Student: The site on this target, a Methylobacterium toxin of the RelE/ParE family, has a lone aromatic residue, a tyrosine. What surrounds it?

Tutor: It sits on a strand beside helices bearing leucines and charged residues. The structures and binding changes we discuss are all computed, with no measurement to confirm them.

Student: Here is the target: MRLRYTPEAADELERILNGISETSPSGGRRVLARIQAATDRLLDQPRSGPPTDLRPMRRTLARPYLIFYTLTEDEVVVVGIRHGARDPATMPDAPSDAP

And the starting minibinder, our current lead: QSNNFSLTRSQWRKLFDLAFREAVRTKDPDRSFLRHFVILLRFVNRGMSFEETLREYRERAERAARAQ

Predicted complex (target, then binder):
């Protein structure tokens, strides 16, 4: 299993890390470590992230960011990285819709 | 479809290790680590193979060291 970032996702990651690094390099290091840990989990369990409403896209958490990804035959493809607190659609996973 | 952009877990860890090794030589290791990782990410994202990425990164680091 391999990991790839789309050009858009790589640009987003760069912007995130550069932005945090200007005020808190240690914060940027920790965020990158969480993203790396999340992508490592995906390489072990590619289907562990729940589906989104945009099939076949899935998401996983690297607090405070959400990693959006798709799967191919042998790849985890990160297609986007978004800050979870800035998008109402990215609220924490809750069982409130369970009957 | 390009496997040049797709890296294994061990290849990604190698890139992290390279960025870390350069960072520990500086006064601000966290900032330097992030800068070096972004540089490596750009090489991989531009379609360079893993081997080309390692070589280009090393040559760039050596060139900068000689130029100072």
């Amino acid at each position: 299993m391999r990991l790839r970032y789309t050009p858009e996702a790589a640009d987003e990651l760069e912007r995130i890390l550069n932005g945090i690094s200007e005020t808190s390099p240690s914060g940027g290091r920790r965020v990158l470590a969480r993203i790396q840990a999340a992508t490592d989990r995906l390489l072990d369990q590619p289907r562990s992230g729940p589906p989104t409403d945009l099939r076949p896209m899935r998401r996983t958490l690297a607090r405070p960011y959400l990693i959006f990804y798709t799967l191919t035959e042998d790849e985890v493809v990160v297609v986007g990285i978004r800050h979870g607190a800035r998008d109402p659609a990215t609220m924490p996973d809750a069982p409130s819709d369970a009957p | 479809q390009s496997n040049n952009f797709s890296l294994t877990r061990s290849q990604w860890r190698k890139l992290f290790d390279l960025a870390f090794r350069e960072a520990v030589r500086t006064k601000d290791p966290d900032r330097s680590f992030l800068r070096h990782f972004v540089i490596l990410l750009r090489f991989v994202n531009r379609g360079m193979s893993f081997e080309e990425t390692l070589r280009e990164y090393r040559e760039r680091a050596e060139r900068a060291a000689r130029a100072q």

Is a mutant with histidine in place of Ser6 and aspartate in place of Thr8 a predicted downgrade?

Tutor: Yes, a large one, with no reliable pose. Both belong to the binder loop that pairs with the target's strand. Ser6 hydrogen-bonds to target Arg2 and Glu75, and Thr8 rests against Arg2. Either swap could disturb that fit.

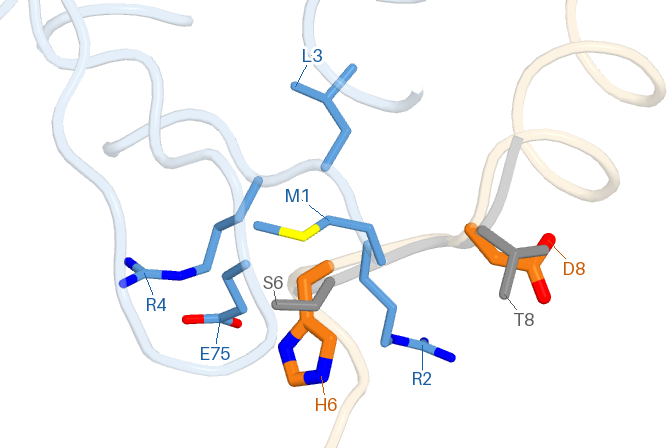
Histidine at 6 and aspartate at 8 near target Arg2 and Glu75, with old side chains gray, new ones orange and target residues blue. Only one of the repeated predictions is pictured each time, with dashes for its possible hydrogen bonds; the text counts only contacts that most of the models share.

Student: Suppose someone swaps in methionine for binder Phe50. Is an upgrade expected?

Tutor: No, a downgrade. Neither residue, in the third helix, steadily touches the target, but binder Arg9 loses its hydrogen bond to target Asp40. The ring may support the binder's fold.

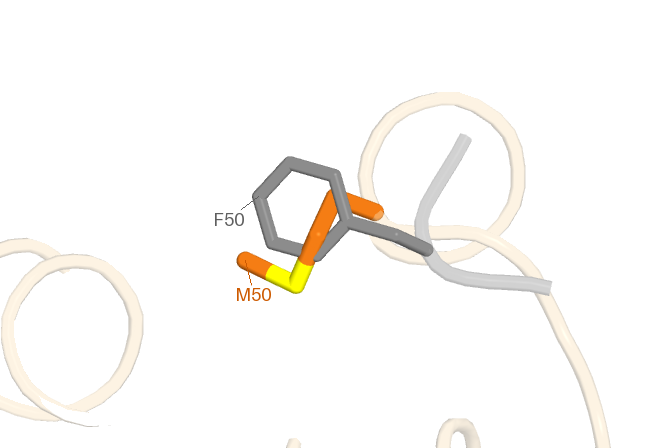
Methionine in place of Phe50, with the old binder laid onto the new pose.

Student: Do alanine in place of Ser6 and aspartate in place of Asn45 make the modelled association less stable?

Tutor: No, stability is about the same. Alanine keeps the backbone bond to target Arg2 but loses the bond to Glu75, suggesting the hydroxyl is dispensable. Asp45, in the second helix, still touches target Ala10, though close to the like-charged Asp11.

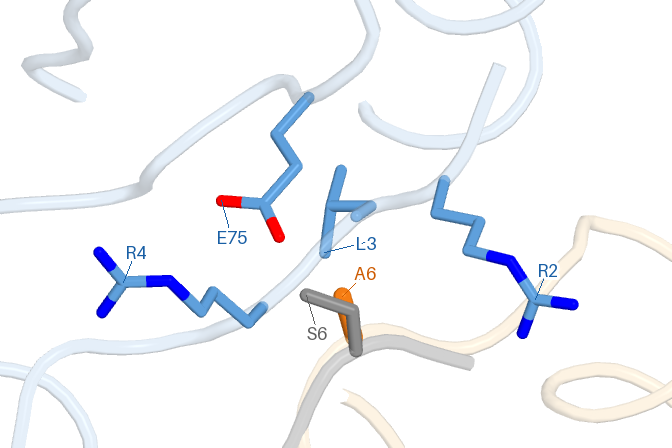
Alanine in place of Ser6, near target Arg2, Arg4 and Glu75.

Student: Does predicted binding rise with histidine in place of Arg9 and leucine in place of Phe16?

Tutor: No, it stays flat. In the first helix, histidine gives up salt bridges to target Asp40 and Asp44 but hydrogen-bonds to Asp40. Leucine keeps target Gln36 and loses Leu32. New packing by binder Phe37 and Leu41 may compensate.

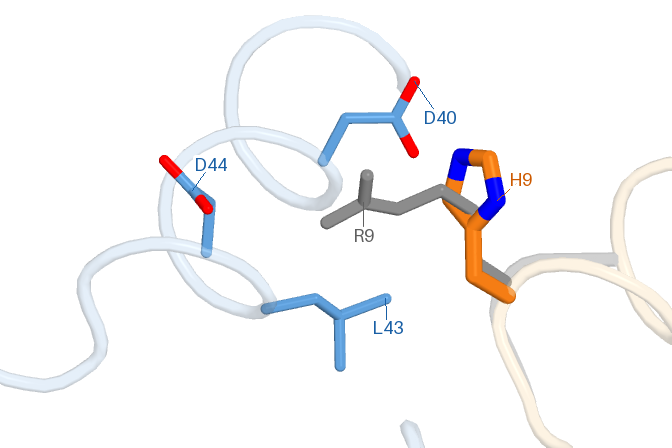
Histidine in place of Arg9, near target Asp40, Leu43 and Asp44.

Student: Asparagine in place of binder Val38: keep or toss?

Tutor: Toss; predicted binding worsens. Valine, in the second helix, lies against target Glu14 and Leu17. Asparagine loses Leu17 and hydrogen-bonds to Asn18, apparently a poor trade for nonpolar contact.

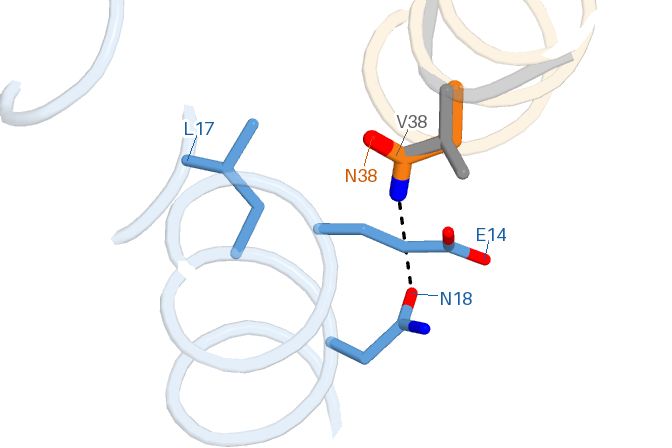
Asparagine in place of Val38, near target Glu14, Leu17 and Asn18.

Student: Should asparagine in place of Ser6, with methionine in place of Arg31, count as a downgrade?

Tutor: Yes, a large predicted one, and the pose becomes uncertain. Methionine cannot make the side-chain hydrogen bonds of arginine, and Arg31, early in the second helix, bonds to target Ser21's backbone. Asparagine might also crowd the strand, so blame stays unassigned.

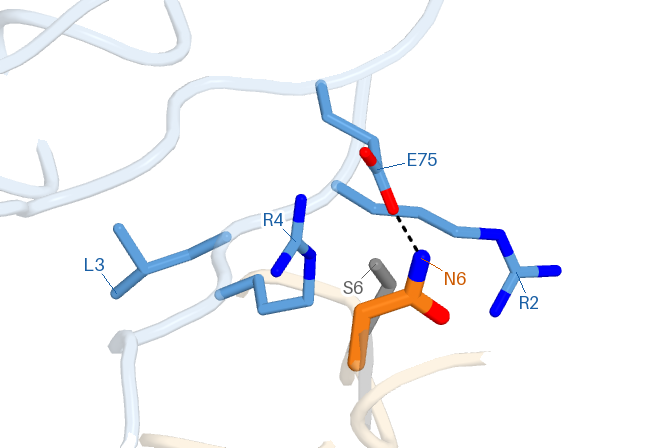
Asparagine in place of Ser6, near target Arg2, Arg4 and Glu75.

Student: Suppose we put phenylalanine in place of Asp30 and glutamine in place of Arg31. An upgrade?

Tutor: No, a steep predicted downgrade, without a trustworthy pose. Binder Asp30 sits against target Pro25, Ser26 and Arg29, where a negative charge seems more suitable than a bulky ring. Arg31 is gone again too, which is suggestive, but neither swap is isolated.

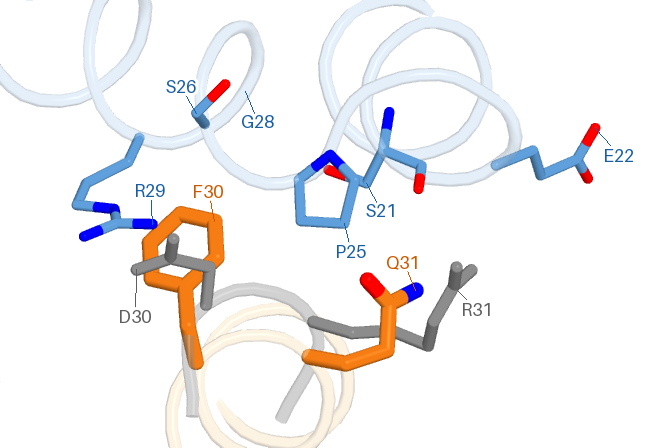
Phenylalanine at 30 and glutamine at 31, near target Ser21, Pro25 and Arg29.

Student: Does isoleucine in place of binder Leu41 make the association less stable?

Tutor: Yes, less stable in the model. From the second helix, leucine reaches target Ala10 and Leu13; isoleucine reaches only Ala10. Branching nearer the backbone probably fits worse. Binder Phe37 also loses target Leu17, and Arg9 its salt bridge to target Asp40.

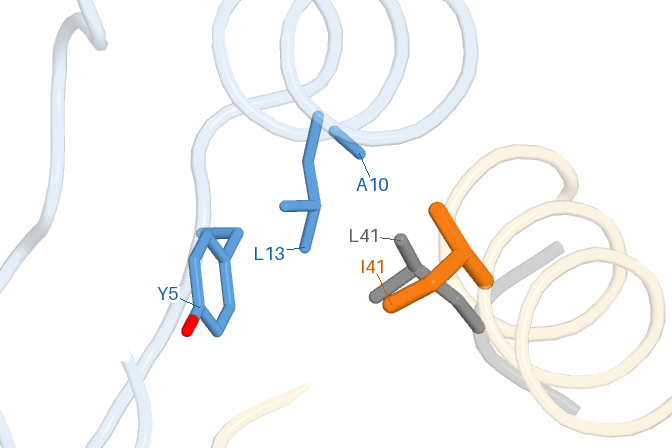
Isoleucine in place of Leu41, near target Tyr5, Ala10 and Leu13.

Student: Does computed binding rise with glutamate in place of binder Phe37?

Tutor: No, it falls sharply, and no dependable pose emerges. This second-helix ring covers target Leu17 and Leu32. Burying a charge among those leucines is probably costly.

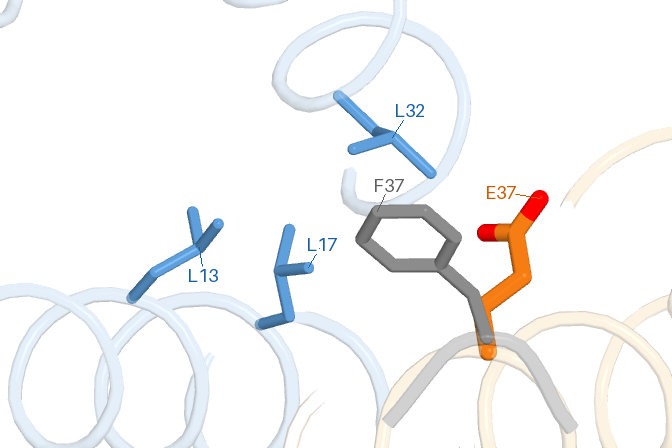
Glutamate in place of Phe37, near target Leu13, Leu17 and Leu32.

Student: Tryptophan in place of binder Arg13, plus serine in place of Val38: keep or toss?

Tutor: Either; predicted binding is essentially unaffected. Arg13, in the first helix, only grazes target Gln36 and Asp40, whereas tryptophan leans on Gln36 and hydrogen-bonds to Asp40. Serine loses target Leu17, as asparagine does, so a gain may be masking a loss.

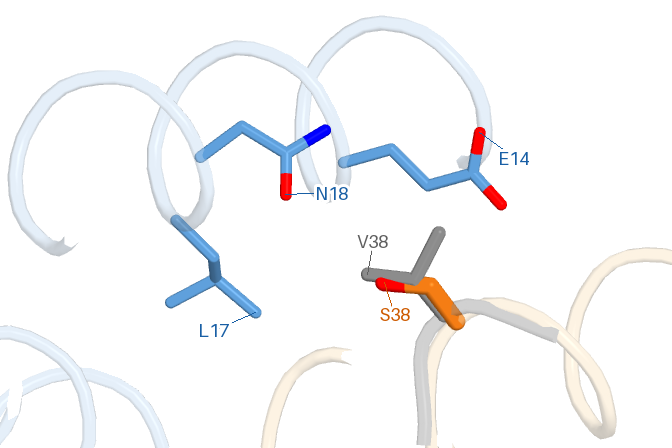
Serine in place of Val38, near target Glu14, Leu17 and Asn18.

Student: Is proline in place of Gln1, with threonine in place of Ser49, a downgrade?

Tutor: No, a predicted upgrade, and this mutant becomes the current lead. Neither binder loop position steadily touches the target before or after, so contacts explain nothing, and neither swap can take sole credit.

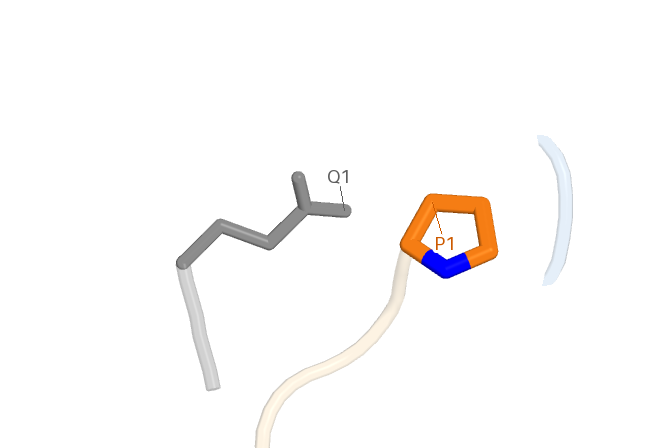
Proline in place of Gln1, with the old binder laid onto the new pose.

Student: Suppose valine goes in place of binder Leu34. Is that an upgrade?

Tutor: Yes, a large predicted one, and it joins the current lead. Leucine, in the second helix, touches target Leu17, Ser21, Pro25, Gly28 and Leu32. Valine lets go of Pro25 and Leu32, while binder Arg9 gains packing against target Asp44. A smaller side chain may let the helix settle better over Gly28.

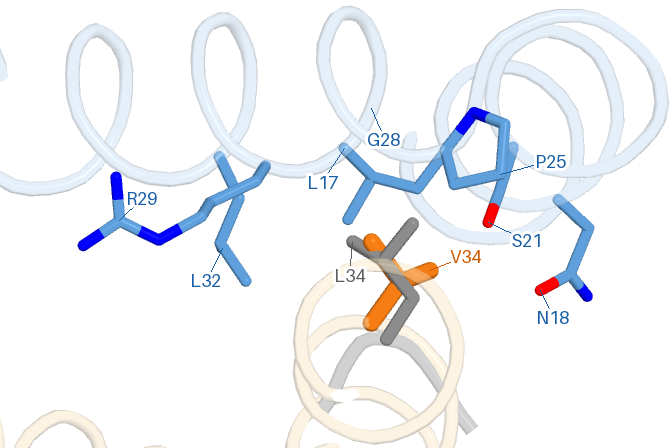
Valine in place of Leu34, near target Leu17, Ser21, Gly28 and Leu32.

Student: Does valine in place of binder Ala61 make the association less stable?

Tutor: No, it is predicted to become more stable, so the current lead takes this swap too. This third-helix position has no lasting target contact either way, and binder Leu41 loses target Ala10. Better internal packing is possible, but the contacts don't account for the gain.

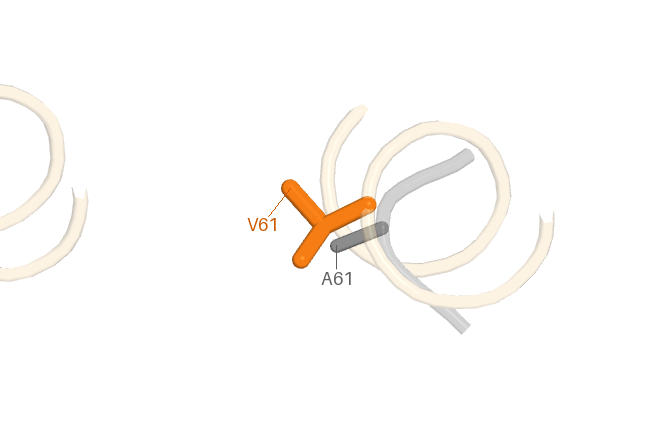
Valine in place of Ala61, with no target residue nearby.

Student: Does binding rise with aspartate in place of binder Ser32?

Tutor: No, the prediction stays flat. Although in the second helix, neither residue engages the target, which probably explains why the charge is tolerated.

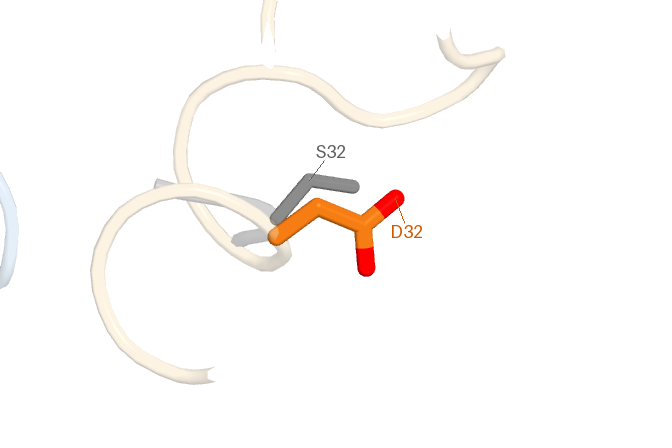
Aspartate in place of Ser32, with no target residue nearby.

Student: Methionine in place of Phe37, plus alanine in place of Val44: keep or toss?

Tutor: Toss; predicted binding worsens greatly. Methionine still meets target Leu32, but binder Phe16 loses it. Position 44, also in the second helix, makes no steady target contact. Losing either the rigid ring or valine's bulk could loosen the binder.

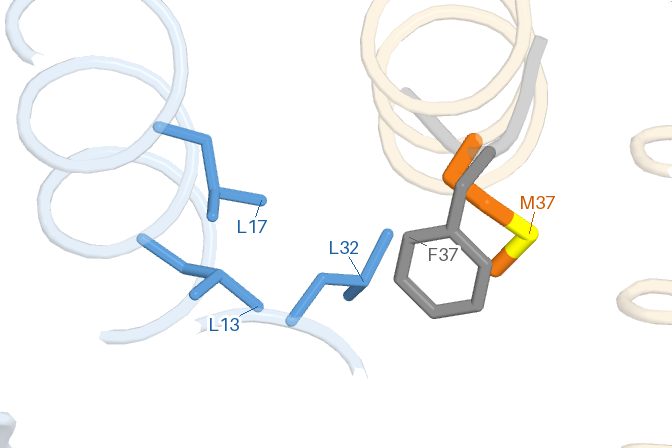
Methionine in place of Phe37, near target Leu13, Leu17 and Leu32.

Student: Is arginine in place of binder Asn45 a downgrade from the current lead?

Tutor: No, essentially a lateral move in the model. Arginine keeps target Ala10, and adds salt bridges to Asp11 and Glu14 and a bond to Pro7's backbone. Exposed charges compete with water, so they may earn little. Meanwhile binder Leu41 loses target Tyr5.

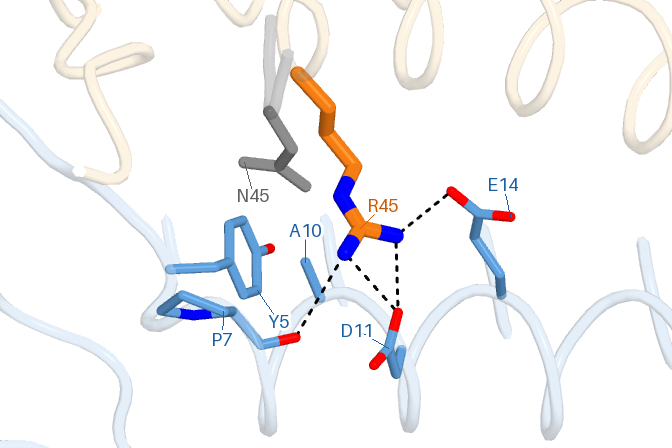
Arginine in place of Asn45, near target Pro7, Asp11 and Glu14.

Student: Suppose proline in place of binder Phe33 accompanies arginine in place of Asn45. An upgrade?

Tutor: No, a predicted downgrade. Arginine makes the same contacts and is neutral alone, which points to proline. It still touches target Arg29 and Leu32, but probably distorts the second helix, and nearby binder Asp30 loses target Arg29.

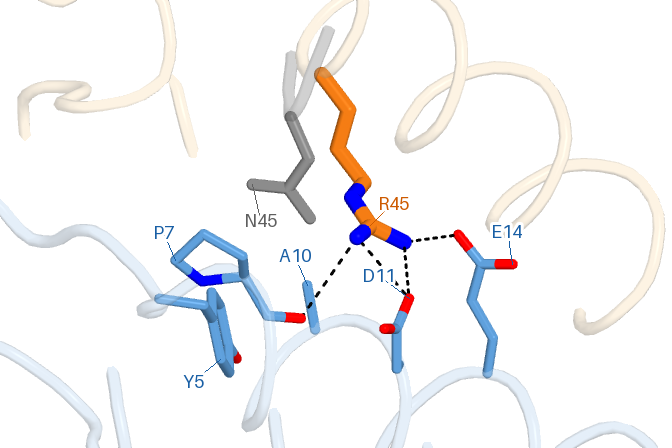
Arginine in place of Asn45 in the proline-containing mutant, near target Pro7, Asp11 and Glu14.

Student: Which design comes out best?

Tutor: The one carrying Pro1, Val34, Thr49 and Val61, predicted to bind far better than the start, with a confidently modelled interface: PSNNFSLTRSQWRKLFDLAFREAVRTKDPDRSFVRHFVILLRFVNRGMTFEETLREYRERVERAARAQ

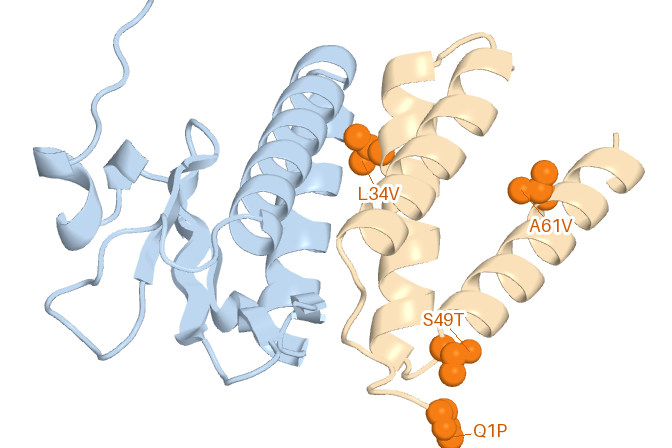
The final complex, target pale blue and binder pale orange, with changed side chains as orange spheres.

Student: So what does this target want from a binder?

Tutor: The predictions favor a nonpolar second-helix face over the target's leucines: compact valine at 34, phenylalanine at 33 and 37, valine at 38 and leucine at 41. Binder residues 6 and 7 bond to the target's strand through their backbone, with a small side chain apparently suiting 6. Trp12, never varied, lies against target Leu3 and Tyr5.

Around that core, binder Asp30 pairs with target Arg29, Arg31 with Ser21's backbone, Arg42 with Glu14, and Arg9 and Arg13 with Asp40, though positions 9, 13 and 45 tolerate alternatives in the mutants seen.

The predictions discourage charge at 37, asparagine at 38, isoleucine at 41, proline at 33 and methionine at 50. Enlarging 6 or replacing Arg31 looks risky, though both occur only in paired swaps. Positions away from the interface deserve attention too, and extra contacts alone don't ensure better predicted binding.